A tryptophan on a β-strand, ringed by polar and charged neighbours, is the landmark of this site. It belongs to a winged helix-turn-helix transcriptional regulator from Salipaludibacillus, a member of a broad family of DNA-binding proteins. The binder is a nanobody, numbered sequentially along its chain.

Target: MKVANSKSLTDYAQLFKLMNDENRLKILLYLNEKELCVCNIIDLLDMSQPAVSQHLKRLRDASLIKMRSHGQWKFYSLNERGPHSEFVKKILAELPSAREEVDALNSNGKLVICTTVE

Starting binder: QVKLQESGGGLVQPGESLTLSCAVSVRGATILGMGWYRQAPGKQREMVASIYFDDDIYYLDSVKGRFTVSRDNTKNTVKLQMNSLKPEDTAIYYCNAGTHSGRLAYEYWGQGTQVTVSS

Co-folded model of the target and the binder:
Amino acid sequence: MKVANSKSLTDYAQLFKLMNDENRLKILLYLNEKELCVCNIIDLLDMSQPAVSQHLKRLRDASLIKMRSHGQWKFYSLNERGPHSEFVKKILAELPSAREEVDALNSNGKLVICTTVE
Amino acid sequence: QVKLQESGGGLVQPGESLTLSCAVSVRGATILGMGWYRQAPGKQREMVASIYFDDDIYYLDSVKGRFTVSRDNTKNTVKLQMNSLKPEDTAIYYCNAGTHSGRLAYEYWGQGTQVTVSS
């Protein structure tokens, strides 16, 4: 469709290189379910904060995810209007669902409560 | 638990500089963002500058280019270098941290330090 016809092979190679990482795929799958605070993402990945920060930076620099701040916390969401957004959504739909993992945050009381402002 | 202690406030003339410092004591929590708020008489508290876990930095528009926030993780301190101070910068300045411990997010505040810029 229009996105595939307007993008170069270099653009797609860069996207595939970015997505060629299990943890970055997990982040995208989590954010496909809902907006999350960085603390939830760290908990879900069971990784150090610096490691998670590096992944989030790469995804954000490529405009695959968005960030907003509220107070001293950062919240991330999938960028549904970004470059390749439709193609990325199709890829994520083929992958194992992360819904249960994300829902478990709420059931276990691990969801950050300070998300009251949009 | 997190404890915050501010220092460096005072009385200065317009155009002068001050450095605020905040000593941070952390046990059992992850700091996700920390920085400075201020509150002038009759005004609401406003965020002045913050450094986040990913080293991203926020500045209030009115202080951009004059204030610099920095963090020294080795010394567990955050600093606010305030240059070219103006009377409108007069306020109580509070160190503030947002943390994550288990499943809850907590916000911590210092006691505040007065900054007064003569008119």

Nothing here has been measured: the structures and the outcomes alike are computed, and whether any design truly binds is unknown.

The tryptophan is the target's W73. In the starting model, the binder's L32 (CDR1), A105 and E107 (both CDR3) rest against it. Beside it, the target's Q72 bonds with the binder's S50 and N96, while the target's K74 faces the acidic D54 and D56 of CDR2. The binder's F53 reaches the target's V38, Q49, S53 and K74. Each mutant below is compared with the template, the best design up to that point.

## D54->K + G98->Y

Indicate whether D54->K + G98->Y raises, lowers, or preserves predicted binding to the target. In the template, D54 (CDR2) forms a salt bridge with the target's K74, and G98 (CDR3) lightly grazes the target's Q72 and W73.

It lowers it, by a large predicted margin, and the template stays. The model gives no reliable placement for this mutant, so its new contacts can't be read. A likely reason is charge: a lysine at 54 would meet K74 with repulsion where there was attraction. The tyrosine's share can't be separated.

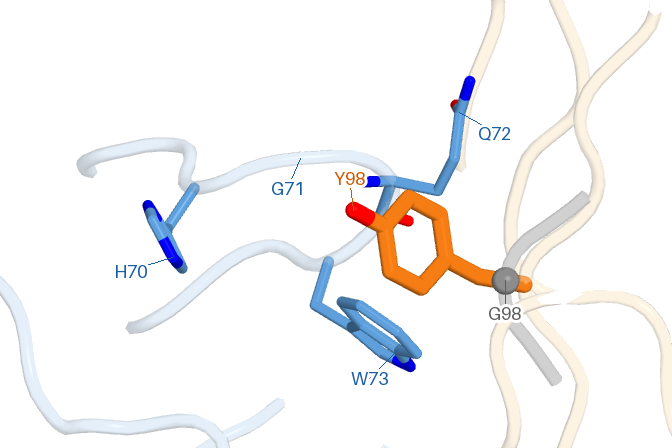
Close-up of G98->Y laid onto the earlier design's pose, with the old side chain gray, the new one orange and the target's H70, G71, Q72 and W73 blue. The close-ups each come from a single predicted structure, whose polar contacts are dashed; the text follows the consensus of the predictions, so the two can differ.

## N96->T + G98->T

Does N96->T + G98->T help or hurt predicted binding? Both positions lie in CDR3. N96 hydrogen-bonds to the target's Q72 and lies against it; G98 only skims Q72 and W73.

It hurts, and the predicted drop is large; the template is kept. Again the modelled pose is too uncertain to describe. Threonine is shorter than asparagine and lacks its amide, so it may not replace the bond to Q72. The added bulk at 98 could matter too, and this pairing can't tell them apart.

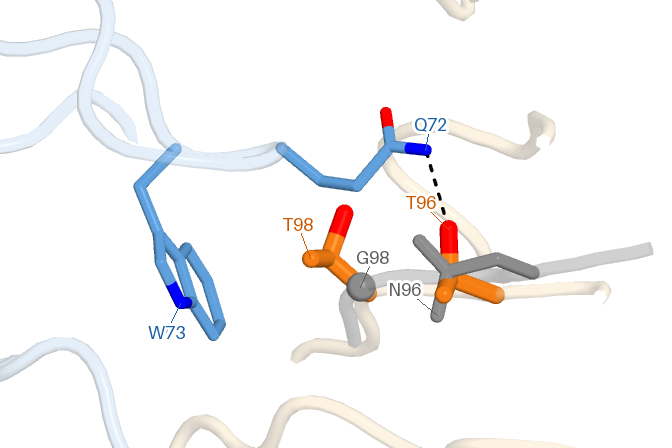
Close-up of G98->T and N96->T with the target's Q72 and W73.

## D56->N + N96->R

Would the D56->N + N96->R variant outcompete the template for the target? D56 (CDR2) makes salt bridges with the target's R60 and K74, and N96 (CDR3) bonds to the target's Q72.

No, plausibly it would lose, and the predicted gap is large. The template carries on. No dependable pose emerges, so the new contacts stay unknown. Asparagine resembles aspartate in size but has no charge, so the salt bridges would be lost, which may explain part of the fall. What the arginine adds to it is unclear.

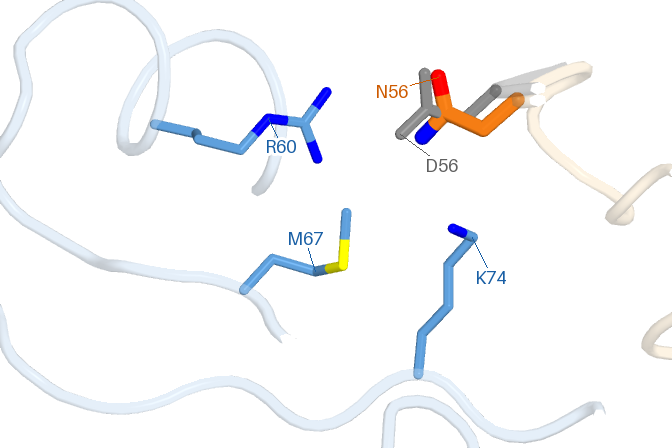
Close-up of D56->N with the target's R60, M67 and K74.

## M34->T + G102->R

True or false: M34->T + G102->R would boost the binder's predicted affinity for the target. M34 (CDR1) bonds to the target's Q72 through its backbone, not its side chain. G102 (CDR3) has no steady contact with the target.

True, predicted affinity goes up, and this mutant becomes the new template. T34 keeps the backbone bond to Q72. R102 comes only lightly against the target's D43, while the binder's H100 gains a hydrogen bond to D43. A positive arginine near an acidic patch is a plausible source of the gain, though the two replacements arrive together and neither can be credited alone.

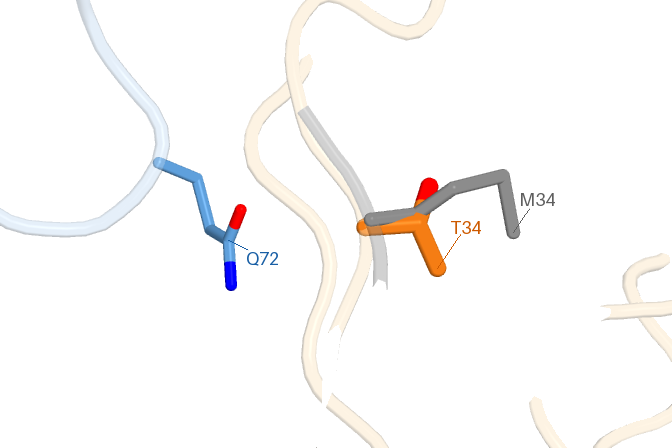
Close-up of M34->T with the target's Q72.

## L32->M + E107->L

Would L32->M + E107->L be considered an affinity-maturing change? L32 (CDR1) and E107 (CDR3) both lie against the target's W73.

Yes, by prediction it matures affinity, and it becomes the template. M32 reaches the target's V38 and C39 as well as W73. L107 covers Q72 and W73, and the binder's N96 adds a backbone hydrogen bond to Q72. Trading a charged glutamate for a greasy leucine probably suits the tryptophan's aromatic face, but the methionine may contribute just as much.

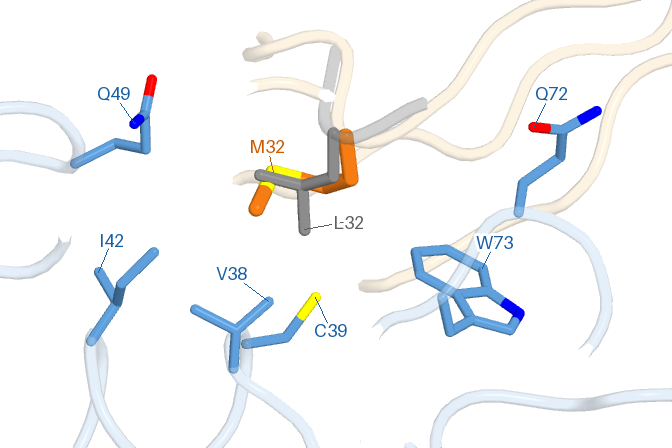
Close-up of L32->M with the target's V38, C39, I42, Q49, Q72 and W73.

## F53->Y + A105->G

Does F53->Y + A105->G impair predicted binding of this binder to the target? F53 (CDR2) nestles against the target's V38, Q49, S53 and K74. A105 (CDR3) sits against the target's W73 and C114.

Yes, predicted binding is badly impaired, so the template is unchanged. Y53 keeps all of the phenylalanine's contacts and adds a hydrogen bond to the target's Y76. G105, however, only brushes I113, and the binder's T30, M32 and N96 each lose a contact. The missing methyl group at 105 may be the weak point, since glycine has no side chain to set against W73; the pairing leaves this unproven.

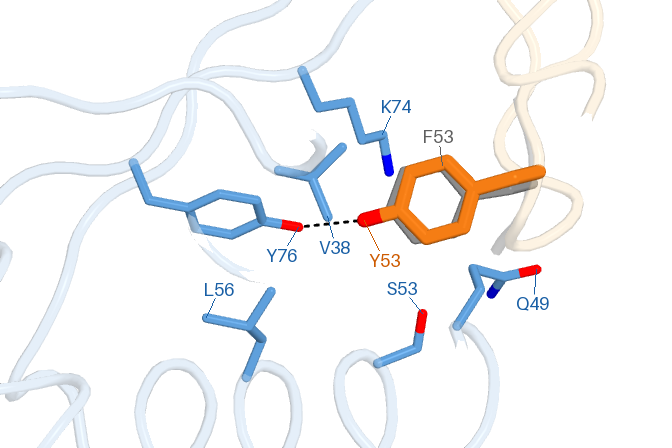
Close-up of F53->Y with the target's V38, Q49, S53, L56, K74 and Y76.

## R102->Y + L107->F

Indicate whether R102->Y + L107->F raises, lowers, or preserves predicted binding to the target. In CDR3, R102 now forms a salt bridge with the target's D46, and L107 lies on Q72 and W73.

It lowers it, with a large predicted loss, and the template holds. Y102 rests against D43 but, being neutral, can't rebuild the salt bridge, which is a reasonable partial explanation. F107 touches the same two target residues as the leucine did, so its contacts show no fault. Elsewhere, M32 loses V38 and N96 loses its backbone bond to Q72.

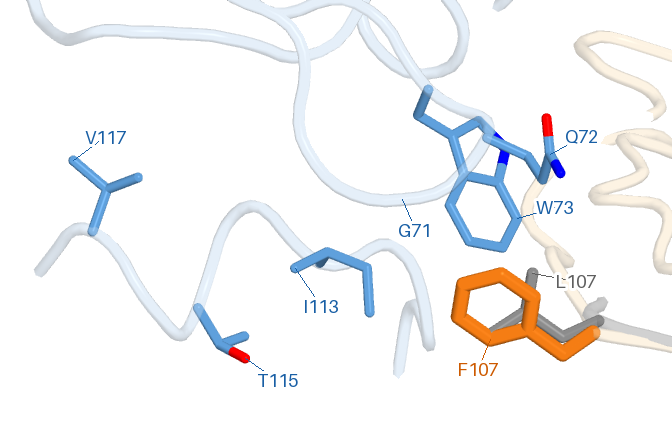
Close-up of L107->F with the target's G71, Q72, W73, I113, T115 and V117.

## F53->Y + R103->Y

Does F53->Y + R103->Y help or hurt predicted binding? F53 (CDR2) lies among the target's V38, Q49, S53 and K74. R103 (CDR3) bonds to the target's D43 through its backbone and lies against D43 and K110.

Neither: the two designs are predicted to be about equal, and the template is retained. Y53 keeps its neighbours and gains a hydrogen bond to Y76. Y103 keeps its backbone bond and adds L105 to its contacts, and A105 gains V112, while H100 loses its packing against D43. The contacts would suggest a small gain, and they don't explain why none appears.

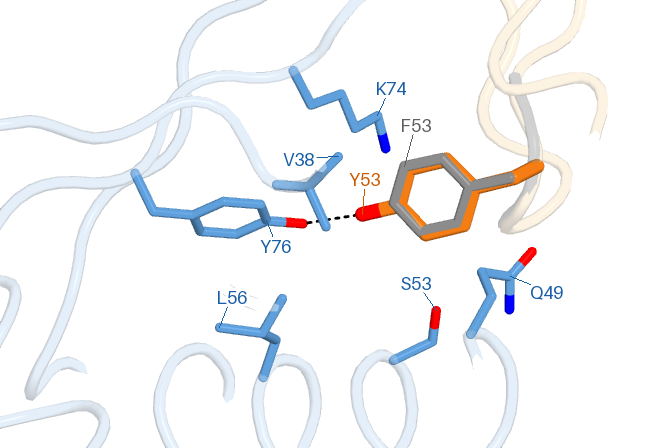
Close-up of F53->Y with the target's V38, Q49, S53, L56, K74 and Y76.

## R103->Y + Y106->E

Would the R103->Y + Y106->E variant outcompete the template for the target? R103 (CDR3) holds D43 by its backbone and lies near K110. Y106, also in CDR3, has only a slight contact with the target's W73.

Yes, plausibly it would, by prediction, and it becomes the new template. Y103 keeps the backbone bond and touches D43, L105 and K110; E106 meets W73 as lightly as before. The binder's R102 now pairs with D43, by salt bridge and by a bond to its backbone, and lies against D46. Removing a positive charge beside K110 may help, but the same tyrosine only drew level in the previous mutant, so the credit stays shared.

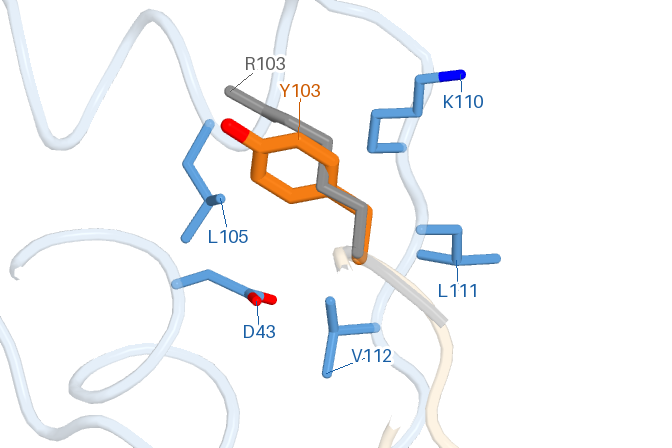
Close-up of R103->Y with the target's D43, L105, K110, L111 and V112.

## Y52->V + F53->Y

True or false: Y52->V + F53->Y would boost the binder's predicted affinity for the target. These are neighbours in CDR2. Y52 spans the target's S69, Q72 and K74 and bonds to the backbone of G71; F53 covers V38, Q49, S53 and K74.

False; predicted affinity goes down, and steeply. The template stays. V52 keeps only K74, and Y53 no longer touches the target's S53. S50 picks up a bond to the backbone of G71, and Y58 reaches S69, but D54 loses its packing on K74 and N96 its backbone bond. Valine is small and has no hydroxyl, so it probably can't do the tyrosine's work.

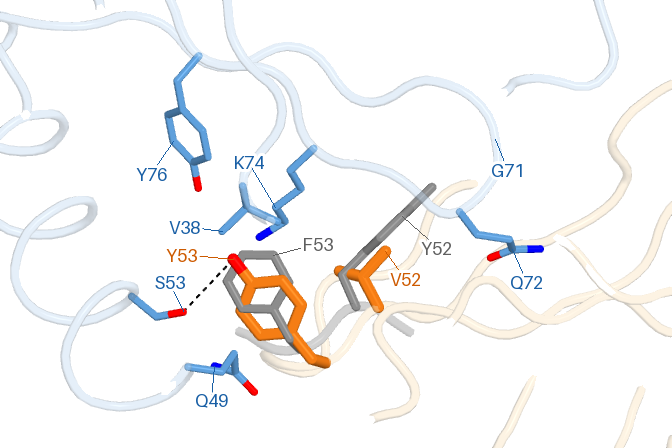
Close-up of F53->Y and Y52->V with the target's V38, Q49, S53, G71, Q72, K74 and Y76.

## F53->S + G98->W

Would F53->S + G98->W be considered an affinity-maturing change? F53 (CDR2) lies against V38, Q49, S53 and K74 of the target, and G98 (CDR3) skims Q72 and W73.

No, it is predicted to erode affinity heavily, and the template is kept. The new serine only hydrogen-bonds to Q49. W98 lies on Q72 and W73 and bonds to the backbone of Q72, and Y37 also gains contact with Q72, yet T34 and S50 lose their bonds there. Serine is too small and polar to replace the ring's hydrophobic cover, a likely cost. The tryptophan may add its own.

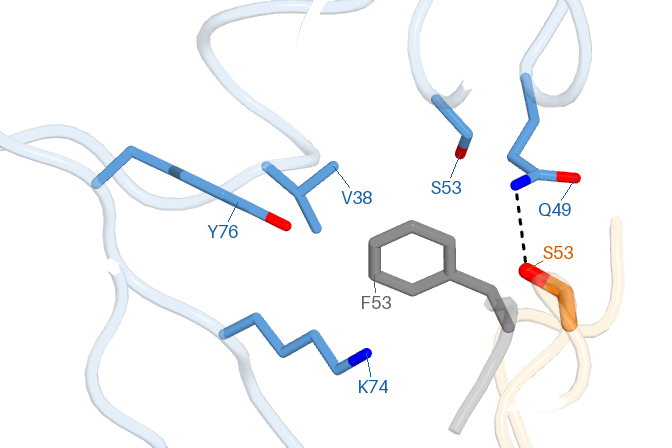
Close-up of F53->S with the target's V38, Q49, S53, K74 and Y76.

## S50->D + S101->G

Does S50->D + S101->G impair predicted binding of this binder to the target? S50 (CDR2) hydrogen-bonds to the target's Q72; S101 (CDR3) has a faint contact with D43.

Yes, predicted binding is strongly impaired, and the template remains. D50 still bonds to Q72, while G101 touches nothing steadily. D56 gains a salt bridge with R60, but M47 loses G71, N96 its backbone bond to Q72, and R102 its bond to the backbone of D43. These changes don't fully account for so large a drop. One possibility is that a full charge is costly beside neutral Q72.

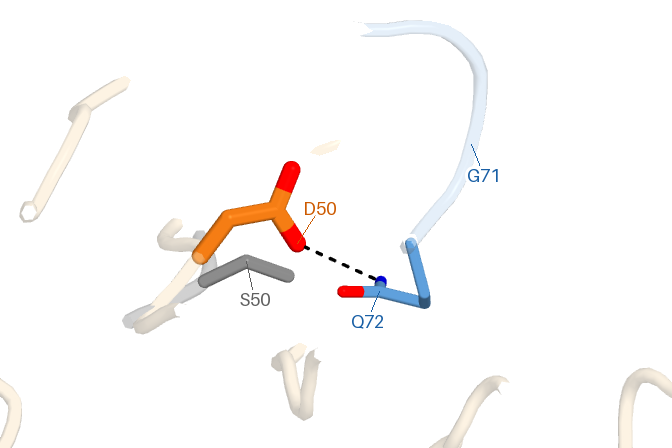
Close-up of S50->D with the target's G71 and Q72.

## T30->S + S50->L

Indicate whether T30->S + S50->L raises, lowers, or preserves predicted binding to the target. T30 (CDR1) lies against the target's Q49, and S50 (CDR2) bonds to Q72.

It preserves it, as far as the prediction can tell, and the template is not replaced. S30 has a weaker touch on Q49, and L50 gives up the bond for light contact with G71 and Q72. T34 and N96 lose backbone bonds to Q72, and R102 loses its salt bridge with D43, against small gains by Y37 and F53. That list would suggest a loss, so the contacts don't explain the level result.

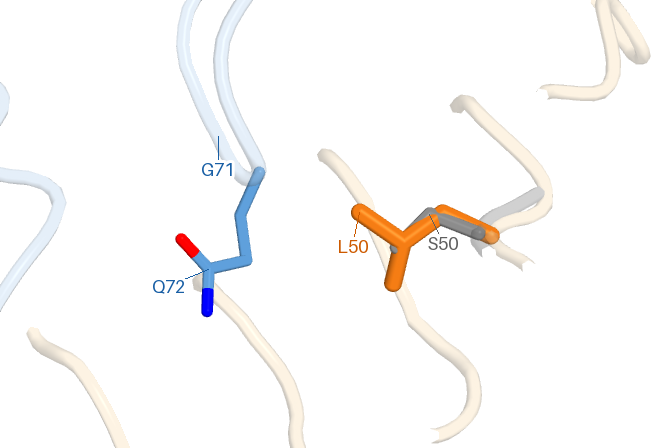
Close-up of S50->L with the target's G71 and Q72.

## D56->S + H100->Y

Does D56->S + H100->Y help or hurt predicted binding? D56 (CDR2) has a salt bridge with the target's K74. H100 (CDR3) lies on C39 and I42 and hydrogen-bonds to D43.

It hurts, a clear predicted loss though not an extreme one, and the template stays. S56 manages a hydrogen bond to K74. Y100 keeps the histidine's contacts, bond included, and adds packing on D43. Yet R102 loses both its salt bridge and its backbone-directed bond with D43. Neutral serine can't match aspartate's charge against K74, which probably contributes.

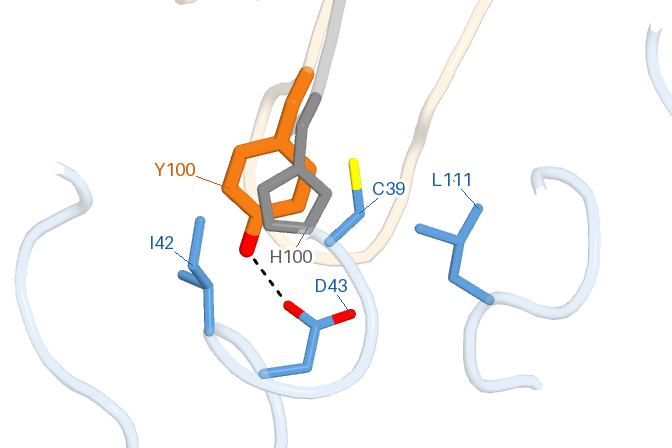
Close-up of H100->Y with the target's C39, I42, D43 and L111.

## D54->E + L107->F

Would the D54->E + L107->F variant outcompete the template for the target? D54 (CDR2) pairs with the target's K74, and L107 (CDR3) covers Q72 and W73.

No, plausibly it would lose, and by a wide predicted margin. The template continues. The pose can't be trusted, so the new contacts are unknown. Glutamate keeps the negative charge, so charge alone doesn't explain the fall; its extra length, or the bulk of phenylalanine at 107, may fit poorly.

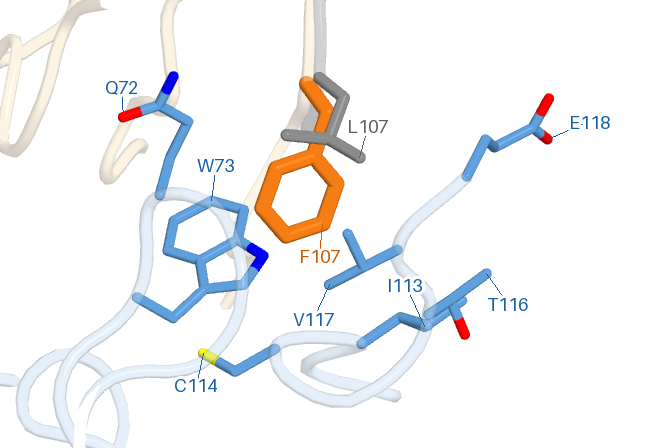
Close-up of L107->F laid onto the earlier design's pose, with the target's Q72, W73, I113, C114, T116, V117 and E118.

## G98->R + A105->M

True or false: G98->R + A105->M would boost the binder's predicted affinity for the target. In CDR3, G98 has slight contact with Q72 and W73, while A105 sits against W73 and V112.

False; predicted affinity goes down a long way, and the template is unchanged. R98 bonds to Q72 and lies on Q72 and W73, and M105 spreads over C39, W73, V112 and C114. Even so, T34, S50 and N96 lose bonds to Q72. Two much larger side chains may be crowding out that network, so more contact isn't necessarily better.

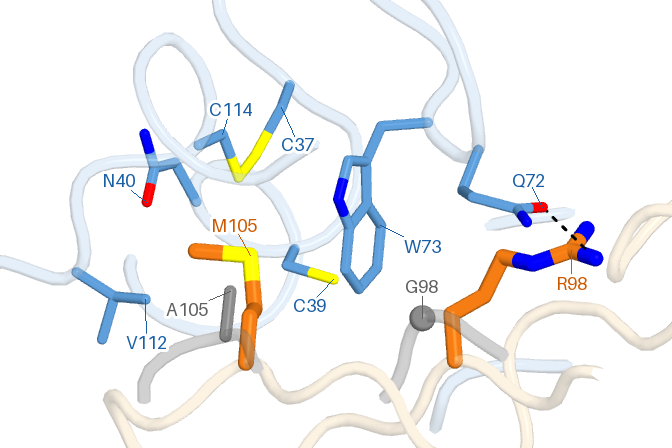
Close-up of A105->M and G98->R with the target's C37, C39, N40, Q72, W73, V112 and C114.

## S50->R + Y103->K

Would S50->R + Y103->K be considered an affinity-maturing change? S50 (CDR2) bonds to the target's Q72. Y103 (CDR3) holds D43 by its backbone and lies against D43, L105 and K110.

No, it is predicted to erode affinity, plainly but not drastically, and the template stays. R50 lies on Q72 and bonds to its backbone. K103 keeps its backbone bond but now packs only against L111. T34 and N96 lose their bonds to Q72, though Y37 gains one. A lysine near K110 brings like charges together and has no aromatic ring, a plausible part of the loss.

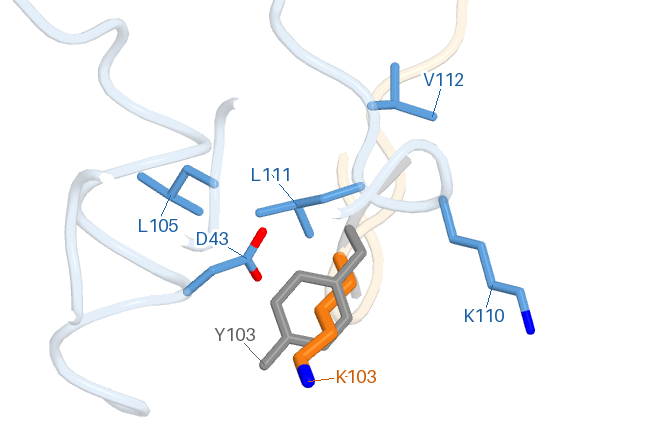
Close-up of Y103->K with the target's D43, L105, K110, L111 and V112.

## T30->Y + Y52->Q

Does T30->Y + Y52->Q impair predicted binding of this binder to the target? T30 (CDR1) lies against Q49. Y52 (CDR2) covers S69, Q72 and K74 and bonds to the backbone of G71.

Yes, predicted binding is impaired, to a moderate degree, and the template is kept. Y30 meets Q49 only faintly. Q52 keeps the bond to G71 and adds one to K74, but loses S69 and Q72. N96 loses its backbone bond to Q72 and its packing there. Glutamine can replace the tyrosine's polarity but not its broad ring, which probably matters here.

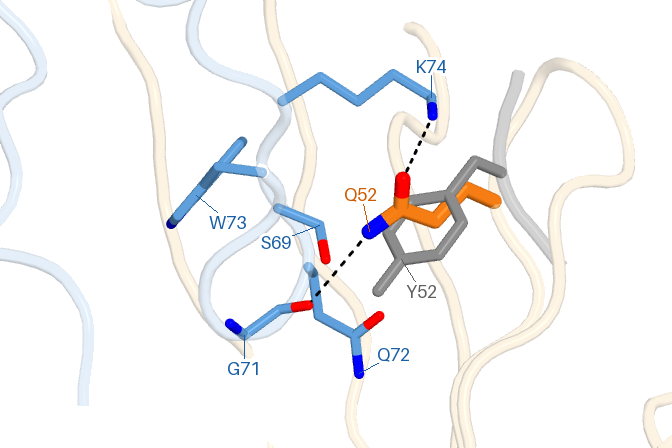
Close-up of Y52->Q with the target's S69, G71, Q72, W73 and K74.

## H100->F + A105->S

Indicate whether H100->F + A105->S raises, lowers, or preserves predicted binding to the target. Both are in CDR3: H100 lies on C39 and I42 and bonds to D43, and A105 lies on W73 and V112.

It lowers it, with a large predicted loss, so the template stands. F100 keeps C39 and I42 but can't hydrogen-bond to D43 through its side chain, a likely cost. S105 keeps W73 and loses V112. R102 also loses its salt bridge and bond with D43.

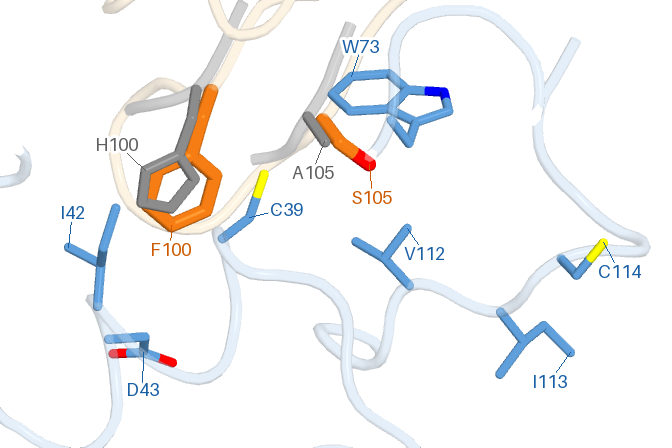
Close-up of H100->F and A105->S with the target's C39, I42, D43, W73, V112, I113 and C114.

## The best design and what the site wants

The best design is the template formed by R103->Y + Y106->E. It also carries M34->T, G102->R, L32->M and E107->L, and is predicted to bind far better than the starting binder.

Final binder: QVKLQESGGGLVQPGESLTLSCAVSVRGATIMGTGWYRQAPGKQREMVASIYFDDDIYYLDSVKGRFTVSRDNTKNTVKLQMNSLKPEDTAIYYCNAGTHSRYLAELYWGQGTQVTVSS

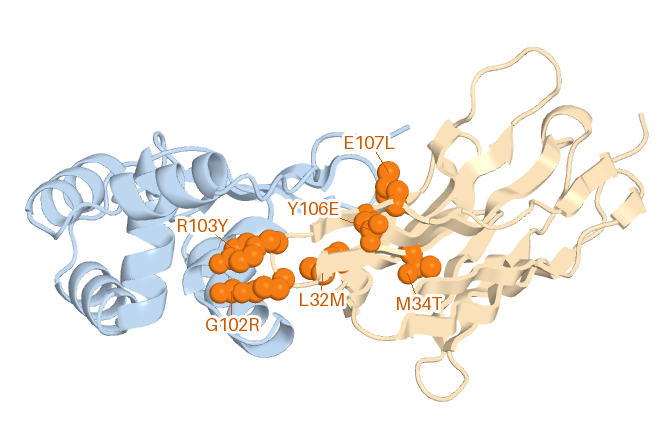
The whole final complex, target pale blue and binder pale orange, with the side chains that differ from the start as orange spheres.

The predictions favor hydrophobic side chains around the target's W73: methionine at 32, leucine at 107 and a small alanine at 105. Glycine, serine and methionine at 105 all came with large losses, as did phenylalanine at 107, though always alongside another replacement.

Against K74, they favor aspartate at both 54 and 56. Every replacement tried there accompanied a loss, even charge-keeping glutamate at 54. Tyrosine at 52 and an aromatic at 53 complete the CDR2 surface; tyrosine at 53 once drew level, so it may be tolerated.

Around Q72, asparagine at 96 is favored. Position 50 accepts serine, and leucine in one pairing, while charged residues there came with losses. Glycine at 98 is best left alone: all four larger residues tried there came with large losses, though never in isolation.

For the acidic D43 and D46, arginine at 102 and histidine at 100 look suitable. Near K110, tyrosine at 103 looks better than a positive charge. Above all, a new contact is a poor bargain if it disturbs the bonds to Q72 and D43.